Designing a minibinder against a Bacteroidales metallophosphoesterase

A phenylalanine near the end of the target's chain offers its ring to both a helix and a sheet of the starting binder. The target is a metallophosphoesterase from Bacteroidales, possibly just one domain of it, and the binder has 63 residues. All structures and binding effects here are predictions, not measurements.

Target: MGNHEFYKYYDIATLANGYCLEIRHNVHSYYNDTIHLDDTDIIVSTLWGHIPLQEAYFTESVISDFRRILYKGEKLTFAEFNKECERCVEFIQNAVIASRAKHKIVMTHHVPSFRMQHPKFANSKANGAFTVELEGYIQSCDIEYWIYGHSHYNVDMKIGNTQCVTNQLGYVFHNEHLTFNPGKFIELD

Starting binder: MPPPEHVLIIMRDLSDPDGRKRYIAIVDEPNPIELAEEVAERLRRRLGSDEVVIEEIIVLRRS

Predicted structure:
Amino acid sequence: MGNHEFYKYYDIATLANGYCLEIRHNVHSYYNDTIHLDDTDIIVSTLWGHIPLQEAYFTESVISDFRRILYKGEKLTFAEFNKECERCVEFIQNAVIASRAKHKIVMTHHVPSFRMQHPKFANSKANGAFTVELEGYIQSCDIEYWIYGHSHYNVDMKIGNTQCVTNQLGYVFHNEHLTFNPGKFIELD
Amino acid sequence: MPPPEHVLIIMRDLSDPDGRKRYIAIVDEPNPIELAEEVAERLRRRLGSDEVVIEEIIVLRRS
Repeated sequence: MGNHEFYKYYDIATLANGYCLEIRHNVHSYYNDTIHLDDTDIIVSTLWGHIPLQEAYFTESVISDFRRILYKGEKLTFAEFNKECERCVEFIQNAVIASRAKHKIVMTHHVPSFRMQHPKFANSKANGAFTVELEGYIQSCDIEYWIYGHSHYNVDMKIGNTQCVTNQLGYVFHNEHLTFNPGKFIELD
Repeated sequence: MPPPEHVLIIMRDLSDPDGRKRYIAIVDEPNPIELAEEVAERLRRRLGSDEVVIEEIIVLRRS
């Protein structure tokens, strides 16, 4: 059962860095943590996004997160959304610096650059709910792969030395599944 | 239809001499644990190896 169990009472203030739930043997759910697999570190973060003030009213009105998610018992606001993104970015940056692994992999739910944004949303006033611009950071760091989702738009591209990759099913009735590749694998030597 | 889970399936190919090579599948589908063996079987066919094992399944907590 996915996140539907928490659908009505999602309060992101209950999620702390290092949250880990063992679902079953070798299956774990994480919030802002690093999975250490001998020579490979997988740094996991939701990431969230950055919503400019001028887009806040519209974004809160059309993005379901602001109807379905709480923060400290209150309706999630764009300001707390943005602050959680800042906390996630800080976590990722600290985890990358701390890692001594041969392979450093970042996995986020949200999109780490507008360069990967679906063209049909170029004029949307809600783009900050999906994406935060981290291109400058990514160019400056030692991340091998950055795996992302949420956009329902499958674009692979390199930023600096980092391969930004995705493989999203999307919504079938919107034909978003047509670029999903069940045979796609990232290979780490 | 419920939204899919965002999951990574971490696999190793034990036929590799060092046993160190890893493969990552990005799975954005419902019931990703039930699909994990199908994903591993796709990799076995791709590599021509019967010795692919699942090392870890990572679920990204969704909001």

That ring is the target's Phe185. The binder's second strand pairs with the backbone beside it, while its third strand pairs with target Asn26, His28 and Tyr30. Each variant changes the binder and is compared with the reference, the best design so far.

The first variant is I10V/R62G. Binder Ile10 rests against target Leu37 and Ile42, and Arg62 against His109. The pair ranks higher and becomes the reference. Val10 keeps only Leu37, and Gly62 just grazes target Tyr10, so the contacts do not explain the gain.

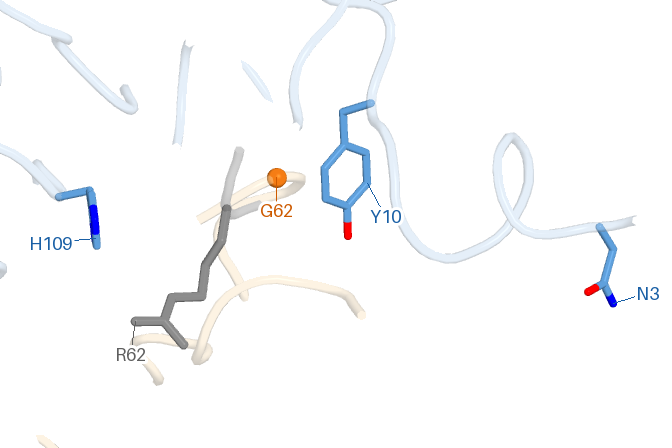
R62G near target Asn3, Tyr10 and His109, with the old side chain gray, the new one orange and target residues blue. In every panel, a dashed line is a polar contact in that particular model; a bond that most other predictions lack is treated as absent in the text.

In R42Q/I54Y/E55I/E56K, binder Arg42 starts out hydrogen-bonded to the backbone of target Pro182. Ile54 brushes target Asn26, Glu55 lies against Leu37, and Glu56 hydrogen-bonds to His28 and Tyr30. This variant ranks far lower. Gln42 bonds to target Gly183 instead and Lys56 keeps both bonds, but Tyr54 and Ile55 find no steady partner. Binder Lys21 and Arg22 also lose contacts, so the damage may be distributed.

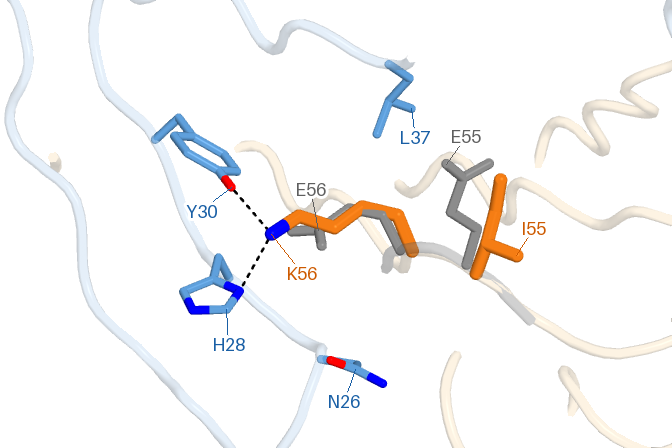
E56K and E55I with target Asn26, His28, Tyr30 and Leu37.

R46W/E56H replaces that same glutamate along with binder Arg46, which bonds to the backbone of target Gly183 and leans on Phe185. A weaker binder is expected. Trp46 hardly reaches Phe185, and His56 only skims target Asn26. The hydrogen bonds at both positions are gone, though that alone may not account for the drop.

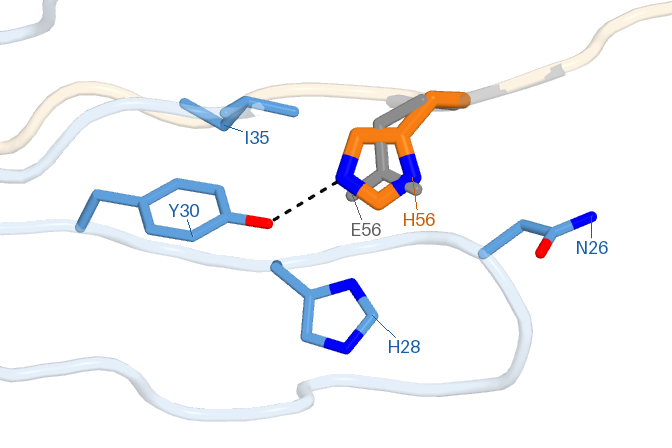
E56H with target Asn26, His28, Tyr30 and Ile35.

D28S/R46F changes Arg46 again, together with binder Asp28, which contacts target Gln168 and bonds to the backbone of Leu169. The result ranks lower. Ser28 makes only glancing contacts and Phe46 none that persist. A nearby target ring evidently does not guarantee an aromatic side chain a partner.

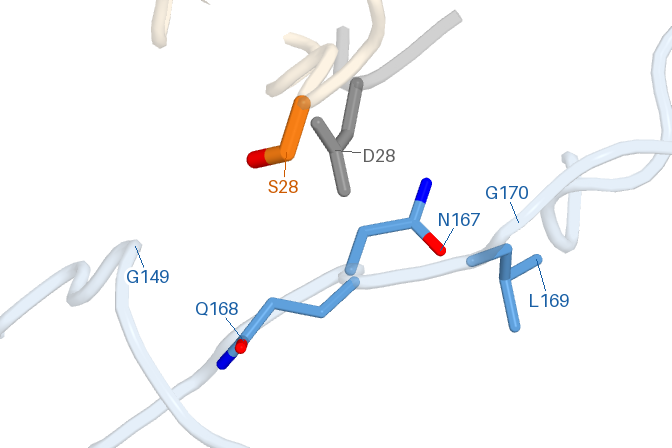
D28S with target Gly149, Asn167, Gln168, Leu169 and Gly170.

Next, V10N/R42D alters binder Val10, on target Leu37, and Arg42, on Pro182. It is expected to bind more weakly. Both new residues scarcely meet the target. Asparagine is probably a poor match for leucine, and aspartate cannot donate a hydrogen bond to a backbone carbonyl as arginine can.

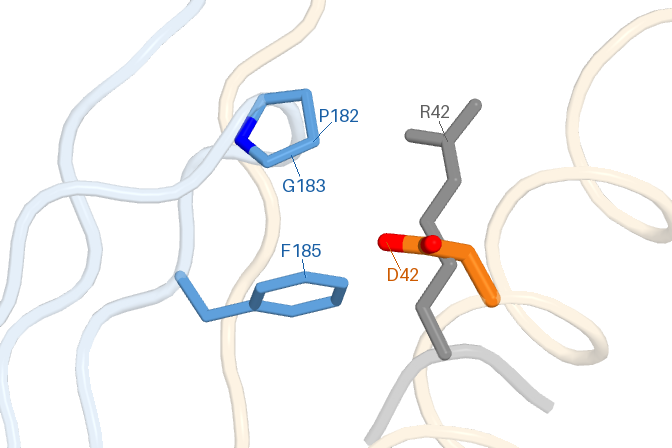
R42D with target Pro182, Gly183 and Phe185.

I33L/R42K/L43P/S63F involves binder residues that touch target Val27, Pro182, Phe185 and His109, respectively. The combination ranks lower. Phe63 reaches a broad patch including target Tyr10, Tyr31 and Trp48, while Leu33, Lys42 and Pro43 keep their positions' partners. Proline may disturb the helix, however, and binder Met11 and Ala25 both lose Phe185.

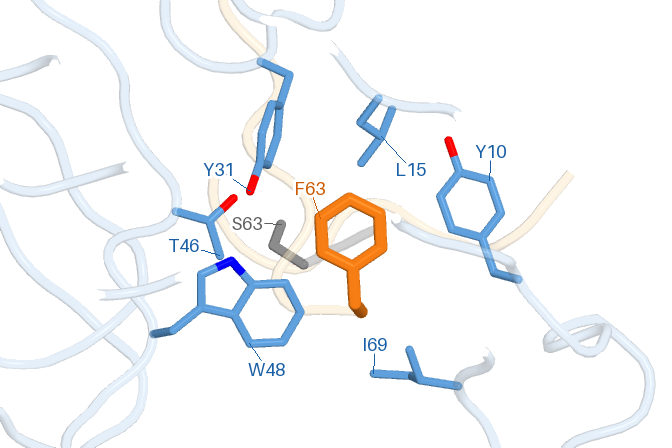
S63F, with the old binder laid onto the new pose, among target Tyr10, Leu15, Tyr31, Thr46, Trp48 and Ile69.

In M1N/P3I/L43E/V59L, binder Met1 and Pro3 have no stable contacts to give up. Leu43 sits on target Phe185, and Val59 touches Ser29 while pairing with the backbone of His28 and Tyr30. The prediction is a weaker binder. The pose shifts, and although Ile3 finds target Tyr10 and Leu59 adds contacts, Glu43 leaves Phe185. A charge plausibly suits that ring poorly.

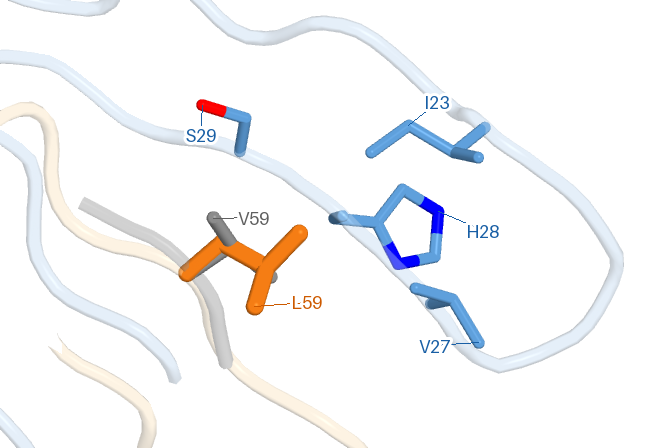
V59L with target Ile23, Val27, His28 and Ser29.

I33L/R46E/E56A/V59D revisits the binder's contacts with target Val27, Gly183 and Phe185, and the His28 to Tyr30 stretch. Its rank is about the same, so the reference stays. Leu33 adds target Arg24, and Asp59 retains the backbone pairing while bonding to Ser29. Glu46 and Ala56 lose their predecessors' hydrogen bonds, suggesting that these are either dispensable or compensated here.

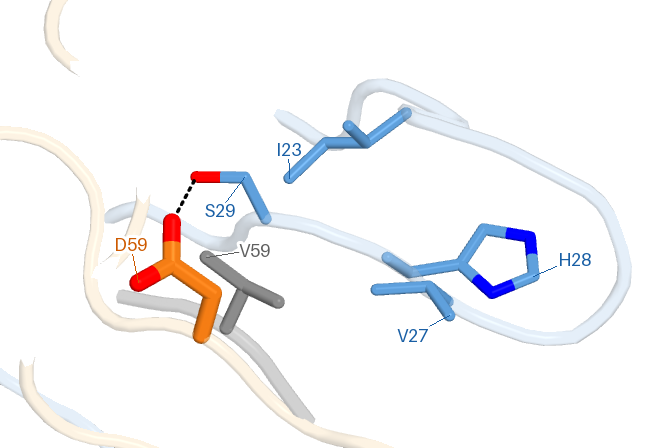
V59D with target Ile23, Val27, His28 and Ser29.

E29D/I58K shortens binder Glu29, which lies on target Phe180, and replaces Ile58, nestled among Tyr30, Ile35 and Ile42. It ranks far lower. No reliable bound arrangement emerges. Putting lysine's charge into a hydrophobic pocket is the likelier cause, though neither change is tested alone.

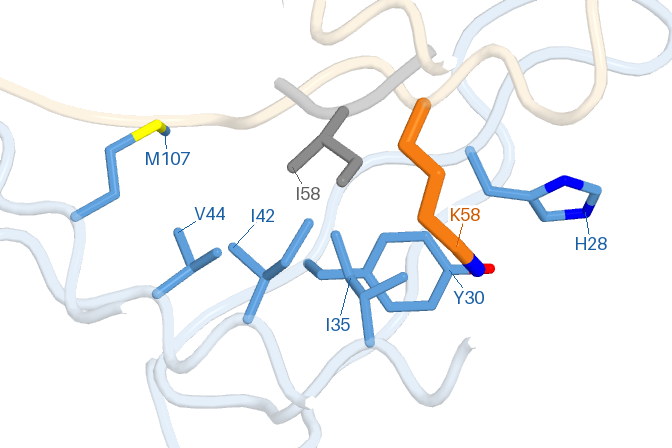
I58K with target His28, Tyr30, Ile35, Ile42, Val44 and Met107.

E29Q/V59T changes the glutamate on target Phe180 and the valine beside Ser29. This one is expected to be a stronger binder and takes over as the reference. Thr59 preserves valine's contacts, while Gln29 moves onto target Leu169. Neighbouring binder Asp28 now pairs backbone to backbone with Leu169, which may secure the end of the second strand.

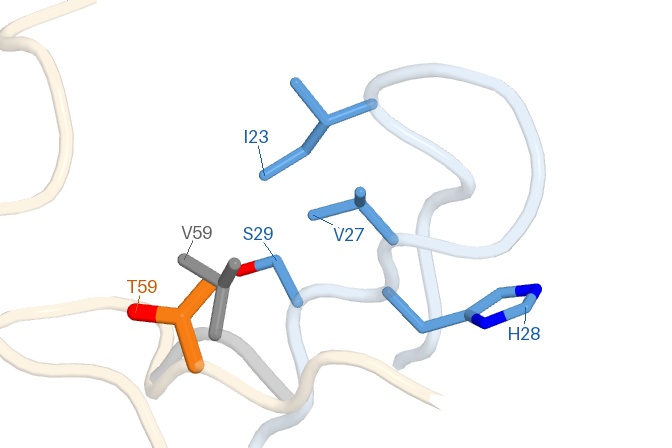
V59T with target Ile23, Val27, His28 and Ser29.

In R22K/E55N, binder Arg22 begins with salt bridges to target Asp38 and Asp39 and a backbone pairing with Leu188, while Glu55 touches Leu37. The ranking is essentially unchanged, and neither change is kept. Lys22 holds Asp39 and the pairing, and Asn55 makes a backbone bond to target Asn26. Binder Arg12 picks up Asp38, perhaps covering the lost bridge.

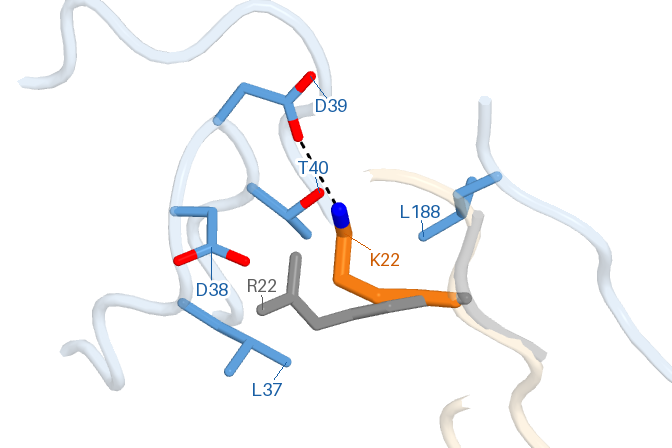
R22K with target Leu37, Asp38, Asp39, Thr40 and Leu188.

L43I/T59K/L60V/R61V starts from binder Leu43 on target Phe185, Thr59 beside Ser29, Leu60 against Val44, Ser45, Met107 and His109, and Arg61 against Leu15, Tyr19 and Tyr31. It ranks higher, and all four changes enter the reference. Ile43 adds target Gly183, Lys59 keeps the pairing, and Val60 adds Thr46. Val61 gains Glu5, Ser29 and Tyr30 as packing partners and bonds through its backbone to Thr46. Compact, strand-favoring valines may let this segment settle closer.

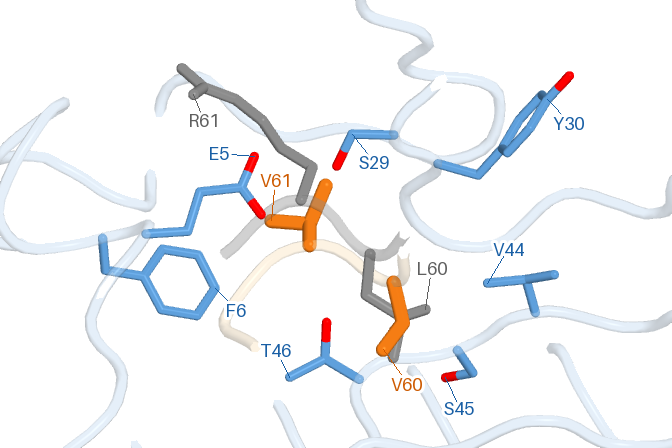
R61V and L60V with target Glu5, Phe6, Ser29, Tyr30, Val44, Ser45 and Thr46.

I24V/I43L/V60L/V61R reverses three of those changes, at residues touching target Phe185 and Thr46, and trims binder Ile24, which rests on Ile186 and Leu188. Weaker binding is expected. Val24 keeps only its backbone pairing, Leu43 loses target Gly183, and Leu60 and Arg61 both lose Thr46. This fits the case for the valines, but the trimmed isoleucine could also contribute.

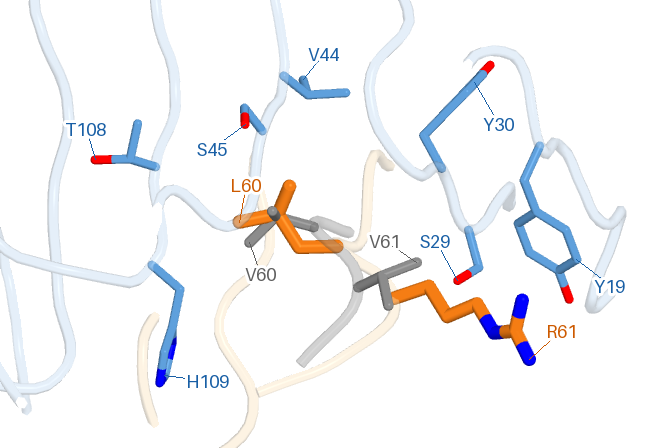
V61R and V60L with target Tyr19, Ser29, Tyr30, Val44, Ser45, Thr108 and His109.

R22M/L47W replaces binder Arg22, now bridged to target Asp38, and Leu47, on Phe185. The variant ranks lower. Met22 keeps the backbone pairing but cannot form a salt bridge, and Trp47 finds no additional partner. Since the variant with lysine at 22 holds its rank, charge may matter there, although binder Ile24 also loses its packing.

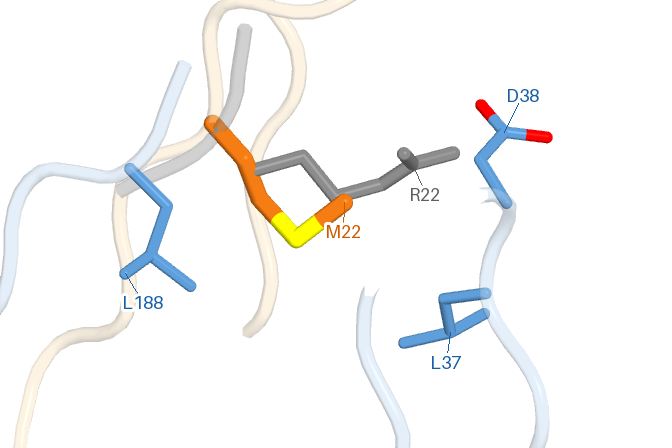
R22M with target Leu37, Asp38 and Leu188.

E55I/I57A changes binder Glu55, now barely reaching target Asn26 and Leu37, and Ile57, which lies on Val27 and pairs with Asn26 and His28. It too is expected to be a weaker binder. Ile55 only brushes Asn26, while Ala57 keeps the same partners. Alanine may cover Val27 less well and support the strand less, and binder Lys21 loses its salt bridges to target Glu187 and Asp189.

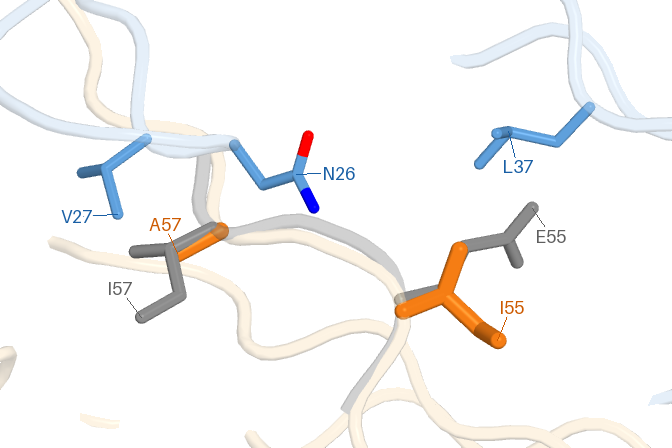
I57A and E55I with target Asn26, Val27 and Leu37.

The best design overall carries I10V/E29Q/L43I/V59K/L60V/R61V/R62G. It ranks far higher than the start, and its interface is predicted with confidence.

Final binder: MPPPEHVLIVMRDLSDPDGRKRYIAIVDQPNPIELAEEVAERIRRRLGSDEVVIEEIIKVVGS

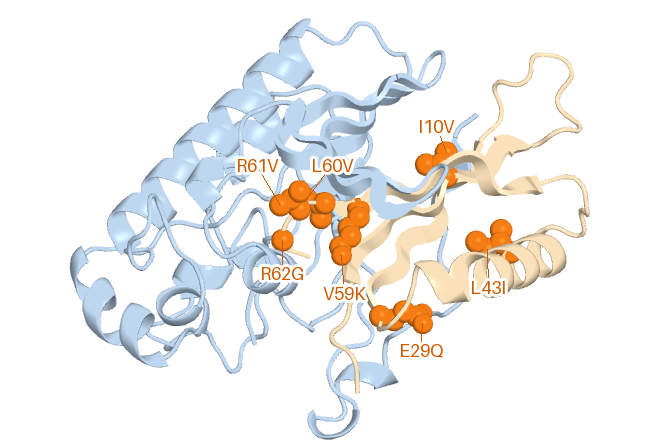
The final complex, with the target pale blue, the binder pale orange and side chains that differ from the start as orange spheres.

The predictions favor a binder that pairs with two stretches of target backbone: binder positions 22 to 28 along Lys184 to Leu188 and Asn167 to Leu169, and positions 57 to 61 along Asn26 to Tyr30. They favor isoleucine at binder 24, 57 and 58, an aliphatic residue at 43 against target Phe185, and valines at 60 and 61 near target Thr46. Positive side chains at binder 21 and 22 suit the nearby target acids, and the best design has glutamine at 29 and glycine at 62. Position 59 accepts varied side chains, probably because its backbone does the main work.

Since changes always come in groups, the cautions are inferences. The predictions argue against a charge at binder 43 or 58, proline in the helix, aromatics at 46, and short replacements for Asp28 or Arg42. Extra contacts, like those of binder Phe63, do not by themselves make a design rank higher.